# Substitutions in a minibinder against a DinB family protein

A tryptophan stood out at one edge of the binding site on this DinB family protein, beside a phenylalanine and a run of largely hydrophobic loops. The binder was a 71-residue minibinder with three helices. All structures and outcomes here were computed, and none was checked by experiment.

Target sequence: MPDIAHITELLNRSQAALNAAAGAIPPDYWRKPSRSGAWSAADVFAHLKMVEEVITDGAARRIGSPAGKLPFWKRIHIPARLAQFRQLKRQSPIPLDPALVLDRDKSLARHGALRSRTLALLAEHRSRDLSGYYWKHPFFGYLNFYEWFALIGHHELRHTKQLQEIIDFFQK

Starting binder: QNYKPSDLEPDDLTQYNLAREVNNAEFLAIFIADIEGQLAGTDFSKEMQDDKDKIEKFLALLQRYQRETFQ

Co-folded model of the target and the binder:
Amino acid sequence: MPDIAHITELLNRSQAALNAAAGAIPPDYWRKPSRSGAWSAADVFAHLKMVEEVITDGAARRIGSPAGKLPFWKRIHIPARLAQFRQLKRQSPIPLDPALVLDRDKSLARHGALRSRTLALLAEHRSRDLSGYYWKHPFFGYLNFYEWFALIGHHELRHTKQLQEIIDFFQK
Amino acid sequence: QNYKPSDLEPDDLTQYNLAREVNNAEFLAIFIADIEGQLAGTDFSKEMQDDKDKIEKFLALLQRYQRETFQ
Repeated sequence: MPDIAHITELLNRSQAALNAAAGAIPPDYWRKPSRSGAWSAADVFAHLKMVEEVITDGAARRIGSPAGKLPFWKRIHIPARLAQFRQLKRQSPIPLDPALVLDRDKSLARHGALRSRTLALLAEHRSRDLSGYYWKHPFFGYLNFYEWFALIGHHELRHTKQLQEIIDFFQK
Repeated sequence: QNYKPSDLEPDDLTQYNLAREVNNAEFLAIFIADIEGQLAGTDFSKEMQDDKDKIEKFLALLQRYQRETFQ
């Protein structure tokens, strides 16, 4: 059985790290990019919402169909924790919807509500073995249900590092 | 064996190229160790020998990249 407790702990830890970094950004700077064309903290939070929802919506749809047959060699893929590496530049930004870009307090509240829904979905299926449910990531290969949920946390930790870069820029 | 990256299955080639673009010793070492662990932890049946061969080819190319670049 997959370790849902470990994934839950990862998601709680990544949320705590993200919230700490966000709290260190003055409200006046929340919408300020570090340079022309770069994301602000507000943009980062809009992006995090879009990615987490894409993953959880995709997971809900995927487990509504039978588990597929996947040749064993296709299970070999880049481990999801490597998404944290900032040297990995291939994660293309999704075009931001202006309606998703919010001030800090609303961004944090929305993230908290979304995370509660994510954890509820994971807990709803705690008695099932969903390790046989795969779908393709454009760069990391085929990830199963649990690897996709772990990716939410690792992707969030990657963007927490980005928030730290924003903090460091404005403290110069 | 003296494999080339073009001998890889398309998904493996995509991941190989991504690892090369990242060009980071720790990233590559973690990826290689994960593949080695999965090979060691798997009891391959006769029906799985093609799968094993594909994984070993991929691993060999990643290990060669590691040796040539970071060792």

Binder helix 1 lay against target I78, L88, F139 and F140, with salt bridges to R90 and K136. Helix 2 covered the target from I76 to F85, and helix 3 met its F72, W73 and I76. Each step modified the best design so far, and only improvements were kept.

## Step 1: Q15I+V22N

The Q15I+V22N variant was predicted to bind far less avidly than the starting design. Binder Q15 had hydrogen-bonded to the backbone of target I78, whereas isoleucine could only pack there. Binder N22 gained a hydrogen bond to the target L88 backbone, but binder I35 and Q38 lost target I76. Neither substitution could be blamed alone.

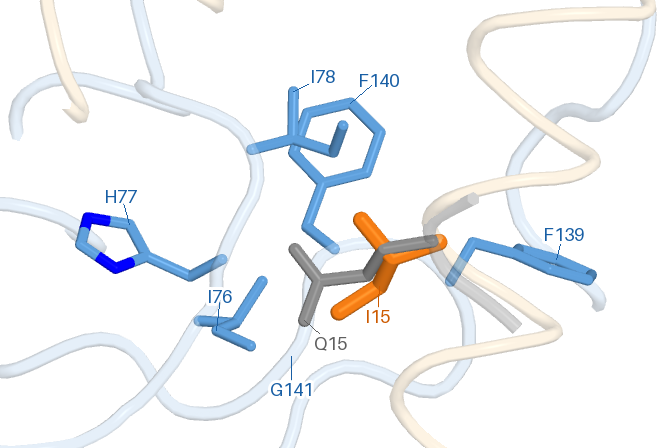
Q15I beside target I76, I78 and F140, with the old side chain gray, the new one orange and target residues blue. Throughout, dashed lines are the polar contacts of just the one model drawn; the discussion ignores those that don't recur across predictions.

## Step 2: D51V

The computed verdict on D51V was strongly destabilizing for binding. Binder D51 had touched target F72 and W73 and hydrogen-bonded to the F72 backbone. Valine kept only W73, suggesting that the polar bond helped seat helix 3.

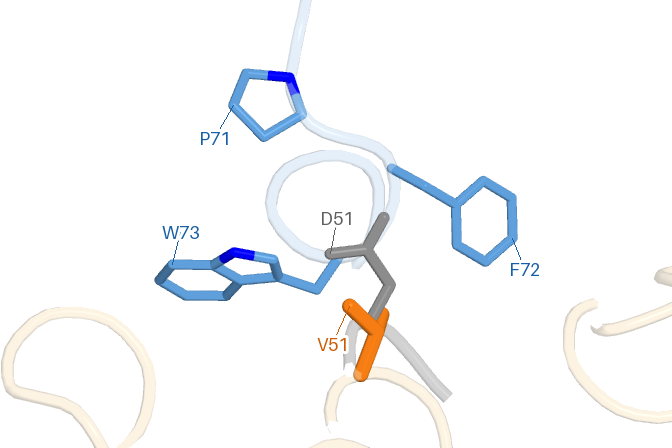
D51V beside target P71, F72 and W73.

## Step 3: F31Y+D51W

In the model, F31Y+D51W made the design bind worse. Binder Y31 kept its neighbours and added target L82. Tryptophan at binder position 51, like valine, lost target F72 and its backbone hydrogen bond, a plausible part of the cost.

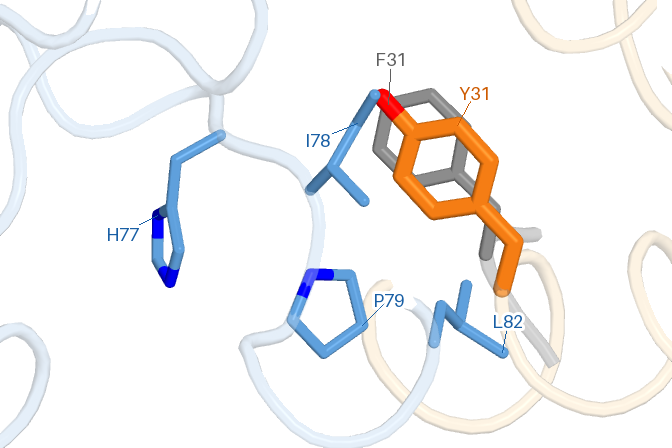
F31Y beside target H77, I78, P79 and L82.

## Step 4: F44L+F58I

Relative to the best design so far, F44L+F58I was expected to bind worse. Binder L44 still met target F72, but I58 no longer held steady contact with target I76, perhaps because it lacked the ring's reach.

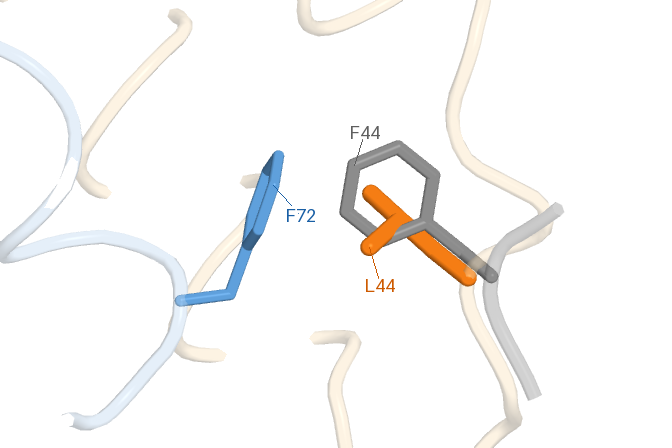
F44L beside target F72.

## Step 5: I30V

With I30V introduced, predicted binding hardly changed. The shorter binder side chain kept target L82 and gave up F85, a contact that appeared dispensable. The substitution was not adopted at this step.

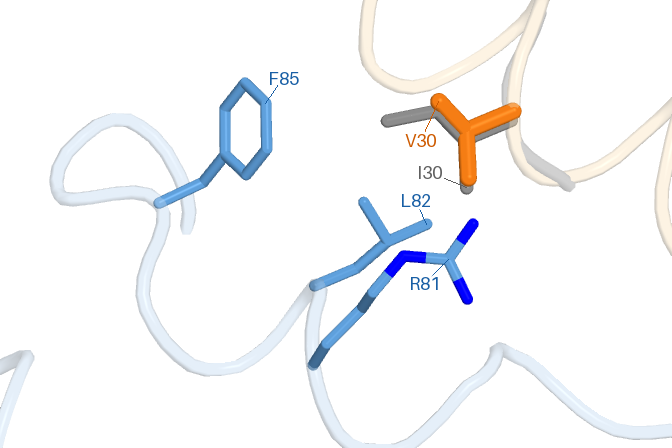
I30V beside target R81, L82 and F85.

## Step 6: V22G+K54Y

In silico, V22G+K54Y lowered affinity sharply. Binder V22 had rested on target Q87 and L88, and binder K54 on target W73. Glycine removes packing and can loosen a helix, but the variant could not be placed reliably, leaving the cause uncertain.

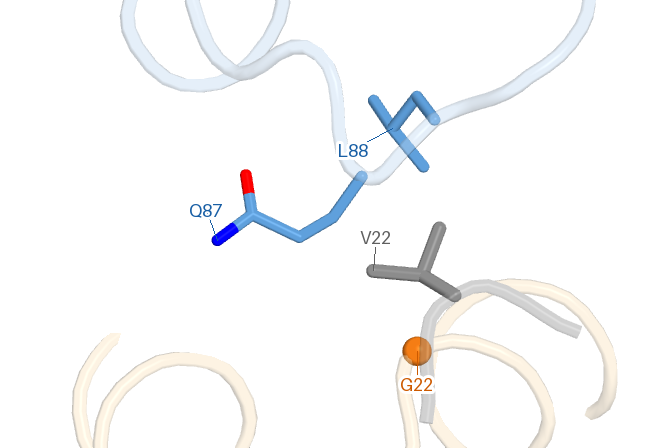
V22G beside target Q87 and L88.

## Step 7: F44Y

The F44Y variant was predicted to bind about as well as the best design so far, and was not kept. Either ring lay against target F72, so the hydroxyl seemed tolerated. Binder Q15 switched its hydrogen bonding from the backbone of target I78 to those of I76 and F140.

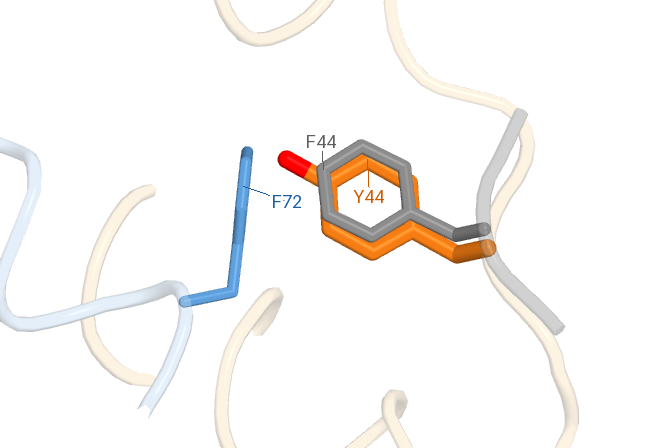
F44Y beside target F72.

## Step 8: D11E+L18F

For D11E+L18F, the modelled verdict was destabilizing for binding. The longer acid at binder position 11 paired with target K74 instead of K136. Binder F18 kept its hydrophobic neighbours but lost target R90. Either change could have contributed.

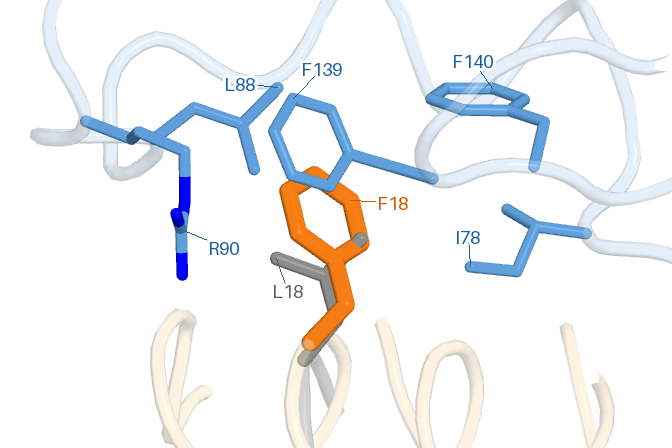
L18F among target I78, L88, R90, F139 and F140.

## Step 9: F31E

F31E made predicted binding far worse. Binder F31 had covered target H77, I78 and P79, and no trustworthy arrangement emerged for the variant. Burying a charge against this mostly nonpolar loop was probably costly.

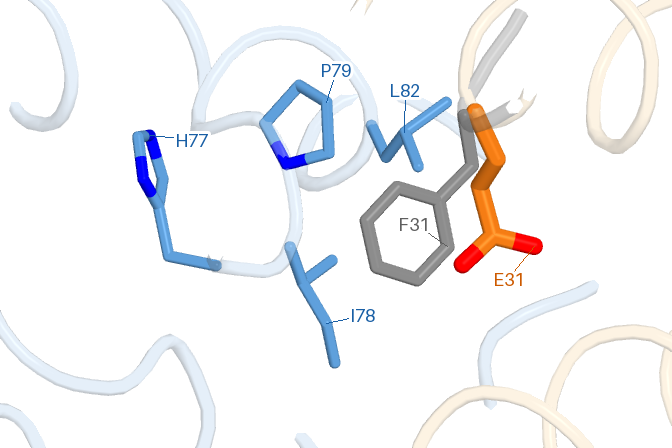
F31E beside target H77, I78, P79 and L82.

## Step 10: E21Y

Compared with the best design so far, E21Y was expected to bind far worse. Binder E21 had formed a salt bridge with target R90, which neutral tyrosine could not replace. The binding mode became uncertain, suggesting that the charge pair helped position helix 1.

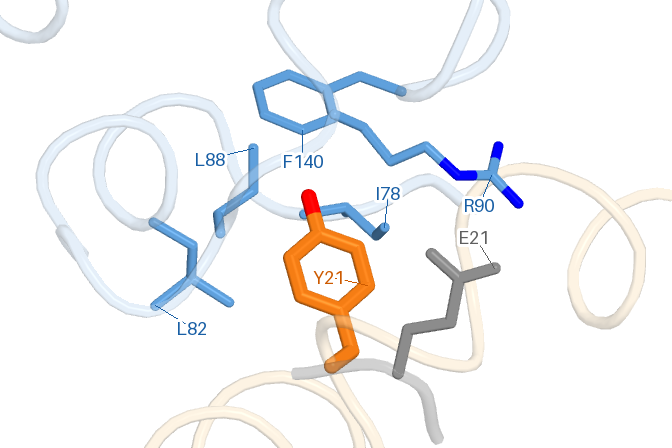
E21Y laid onto the earlier design's pose, near target L88, R90 and F140.

## Step 11: A19V

Once A19V was introduced, predicted binding improved, and the substitution was carried forward. Neither side chain at binder position 19 touched the target consistently. Binder F31 gained target I76, and binder Q15 made the same hydrogen-bond switch that had brought no benefit with F44Y. The contacts did not clearly explain the gain, which may have been indirect.

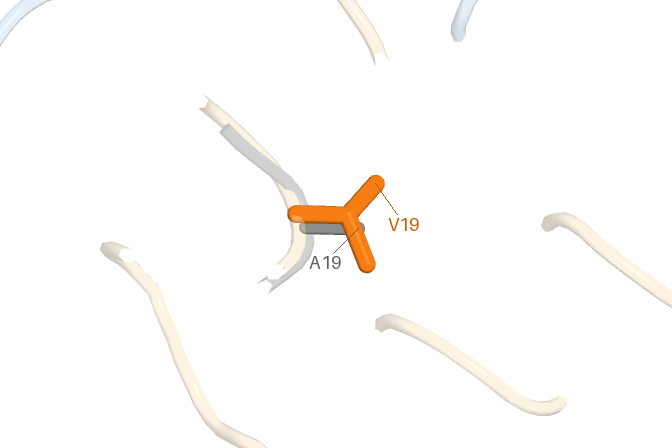
A19V, with no target residue near enough to be drawn.

## Step 12: L18V+I30V

In silico, L18V+I30V raised affinity over the A19V design, and both substitutions were kept. Binder V18 retained target I78 and F139, left L88 and F140, and picked up R90. Binder V30 kept target L82 while releasing R81 and F85. The earlier neutrality of I30V hinted that L18V mattered more, although that test lacked A19V.

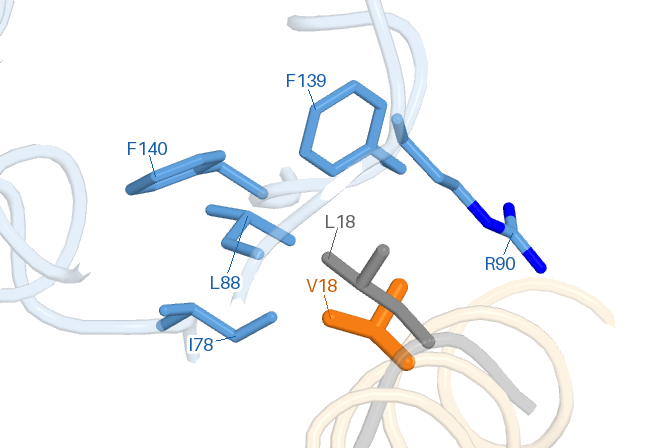
L18V among target I78, L88, R90, F139 and F140.

## Step 13: D12Q+Q15M

The D12Q+Q15M variant was predicted to bind more avidly, and became the best design so far. Binder Q12 stayed on target W73. Binder M15 gave up glutamine's hydrogen bonds to the target backbone but nestled against I76, H77, I78 and F140. A flexible, unbranched hydrophobe may have suited this cleft, though removing the charge beside target W73 could also have helped.

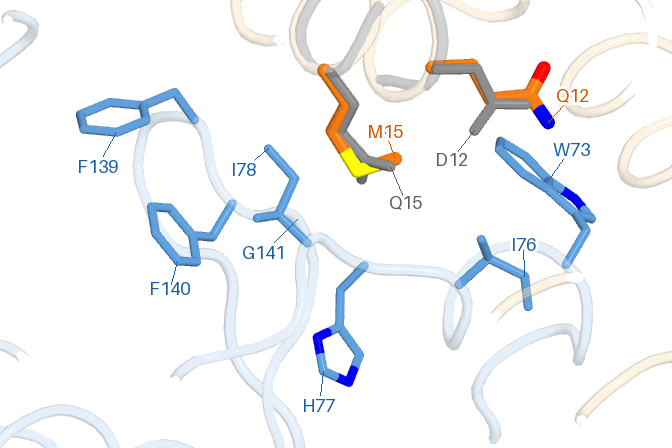
Q15M and D12Q with target W73, I76, H77, I78 and F140.

## Step 14: M15F+F31Y

The computed verdict on M15F+F31Y was destabilizing for binding. Binder F15 reached target F139 and G141 but left I76, as did binder F58. Binder Y31 again added target L82, and binder D34 gained a salt bridge with target R81. These additions apparently did not offset the losses.

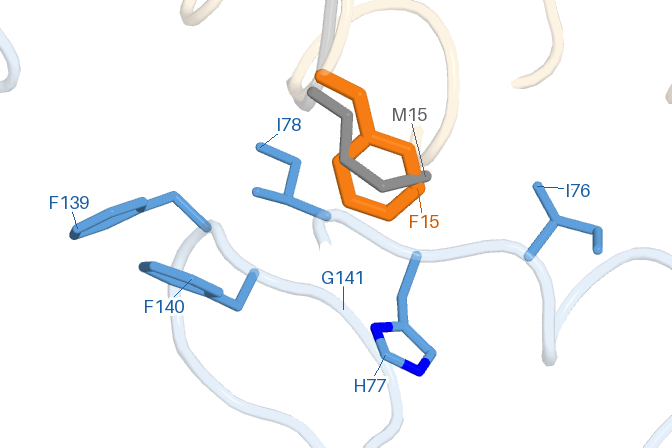
M15F among target I76, H77, I78, F139, F140 and G141.

## Step 15: F27L

In the model, F27L made the design bind worse. Binder F27 had spanned target L82 and F85, whereas leucine reached only F85, which binder N24 no longer touched. The broad ring seemed necessary to cover this patch.

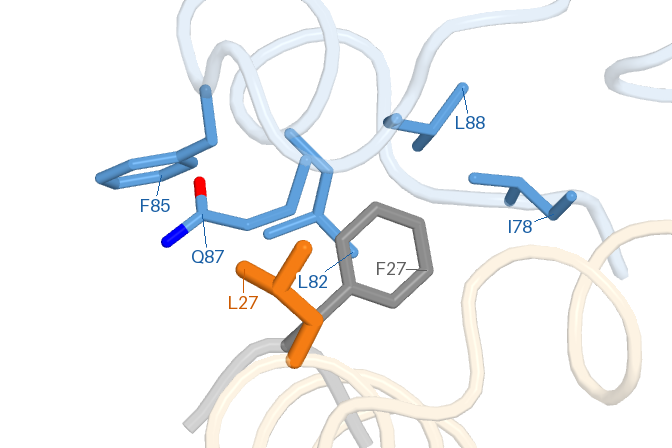
F27L near target I78, L82 and F85.

## Step 16: M15L+I35Y

Relative to the best design so far, M15L+I35Y was expected to bind far worse. Branched binder L15 kept target I78 and F140 but lost I76 and H77. Binder Y35 still touched target I76, while binder D51 lost target F72. Poorer reach at 15 and crowding at 35 were both possible causes.

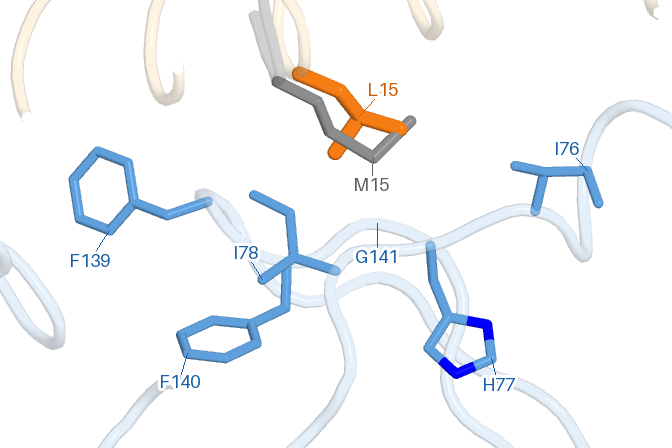
M15L among target I76, H77, I78 and F140.

## Step 17: V18M+F27V

With V18M+F27V introduced, predicted binding was impaired. Binder M18 added target L88, but binder V27 lost target L82, and binder N24 again left target F85. This echoed F27L, although a cost from M18 could not be excluded.

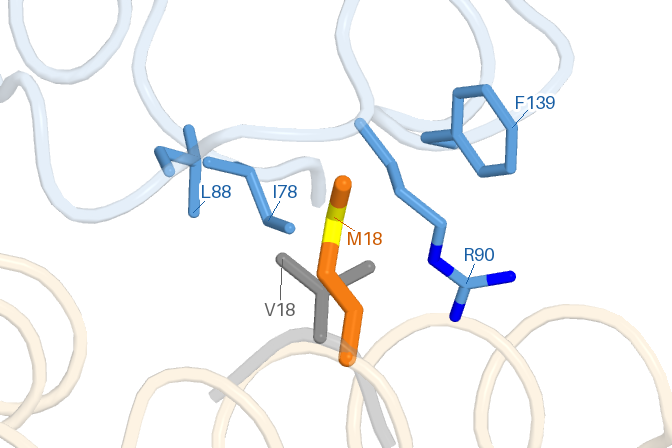
V18M among target I78, L88, R90 and F139.

## The combined design: D12Q+Q15M+L18V+A19V+I30V

The best design overall came from step 13. It was predicted to bind far better than the start, with a confidently modelled interface.

Final binder: QNYKPSDLEPDQLTMYNVVREVNNAEFLAVFIADIEGQLAGTDFSKEMQDDKDKIEKFLALLQRYQRETFQ

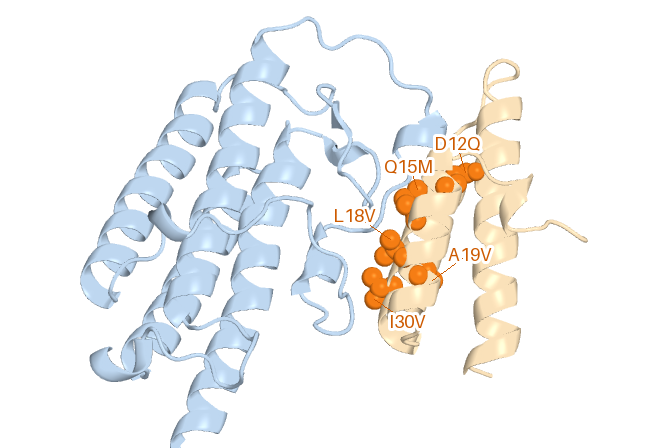
The final complex, with the target pale blue, the binder pale orange and the substituted side chains as orange spheres.

## What this target wants from a binder

The predictions favored a hydrophobic centre, with binder F27 across target L82 and F85 and binder F31 over target H77, I78 and P79. Paired substitutions gave less direct support for flexible methionine at binder position 15, between target I76 and F140, compact valine at 18, neutral glutamine at 12 and phenylalanine at 58. Valine was favored at 19 despite making no steady contact, while position 30 accepted isoleucine or valine, and 44 phenylalanine or tyrosine.

Around that centre, the predictions favored keeping two binder acids, E21 opposite target R90 and D51 beside target F72 and W73. They argued against replacing those acids with nonpolar or aromatic side chains, putting an acid at 31 or shrinking the ring at 27. More tentatively, they disfavored branched or aromatic residues at 15, large ones at 18 or 35, and giving up valine at 22.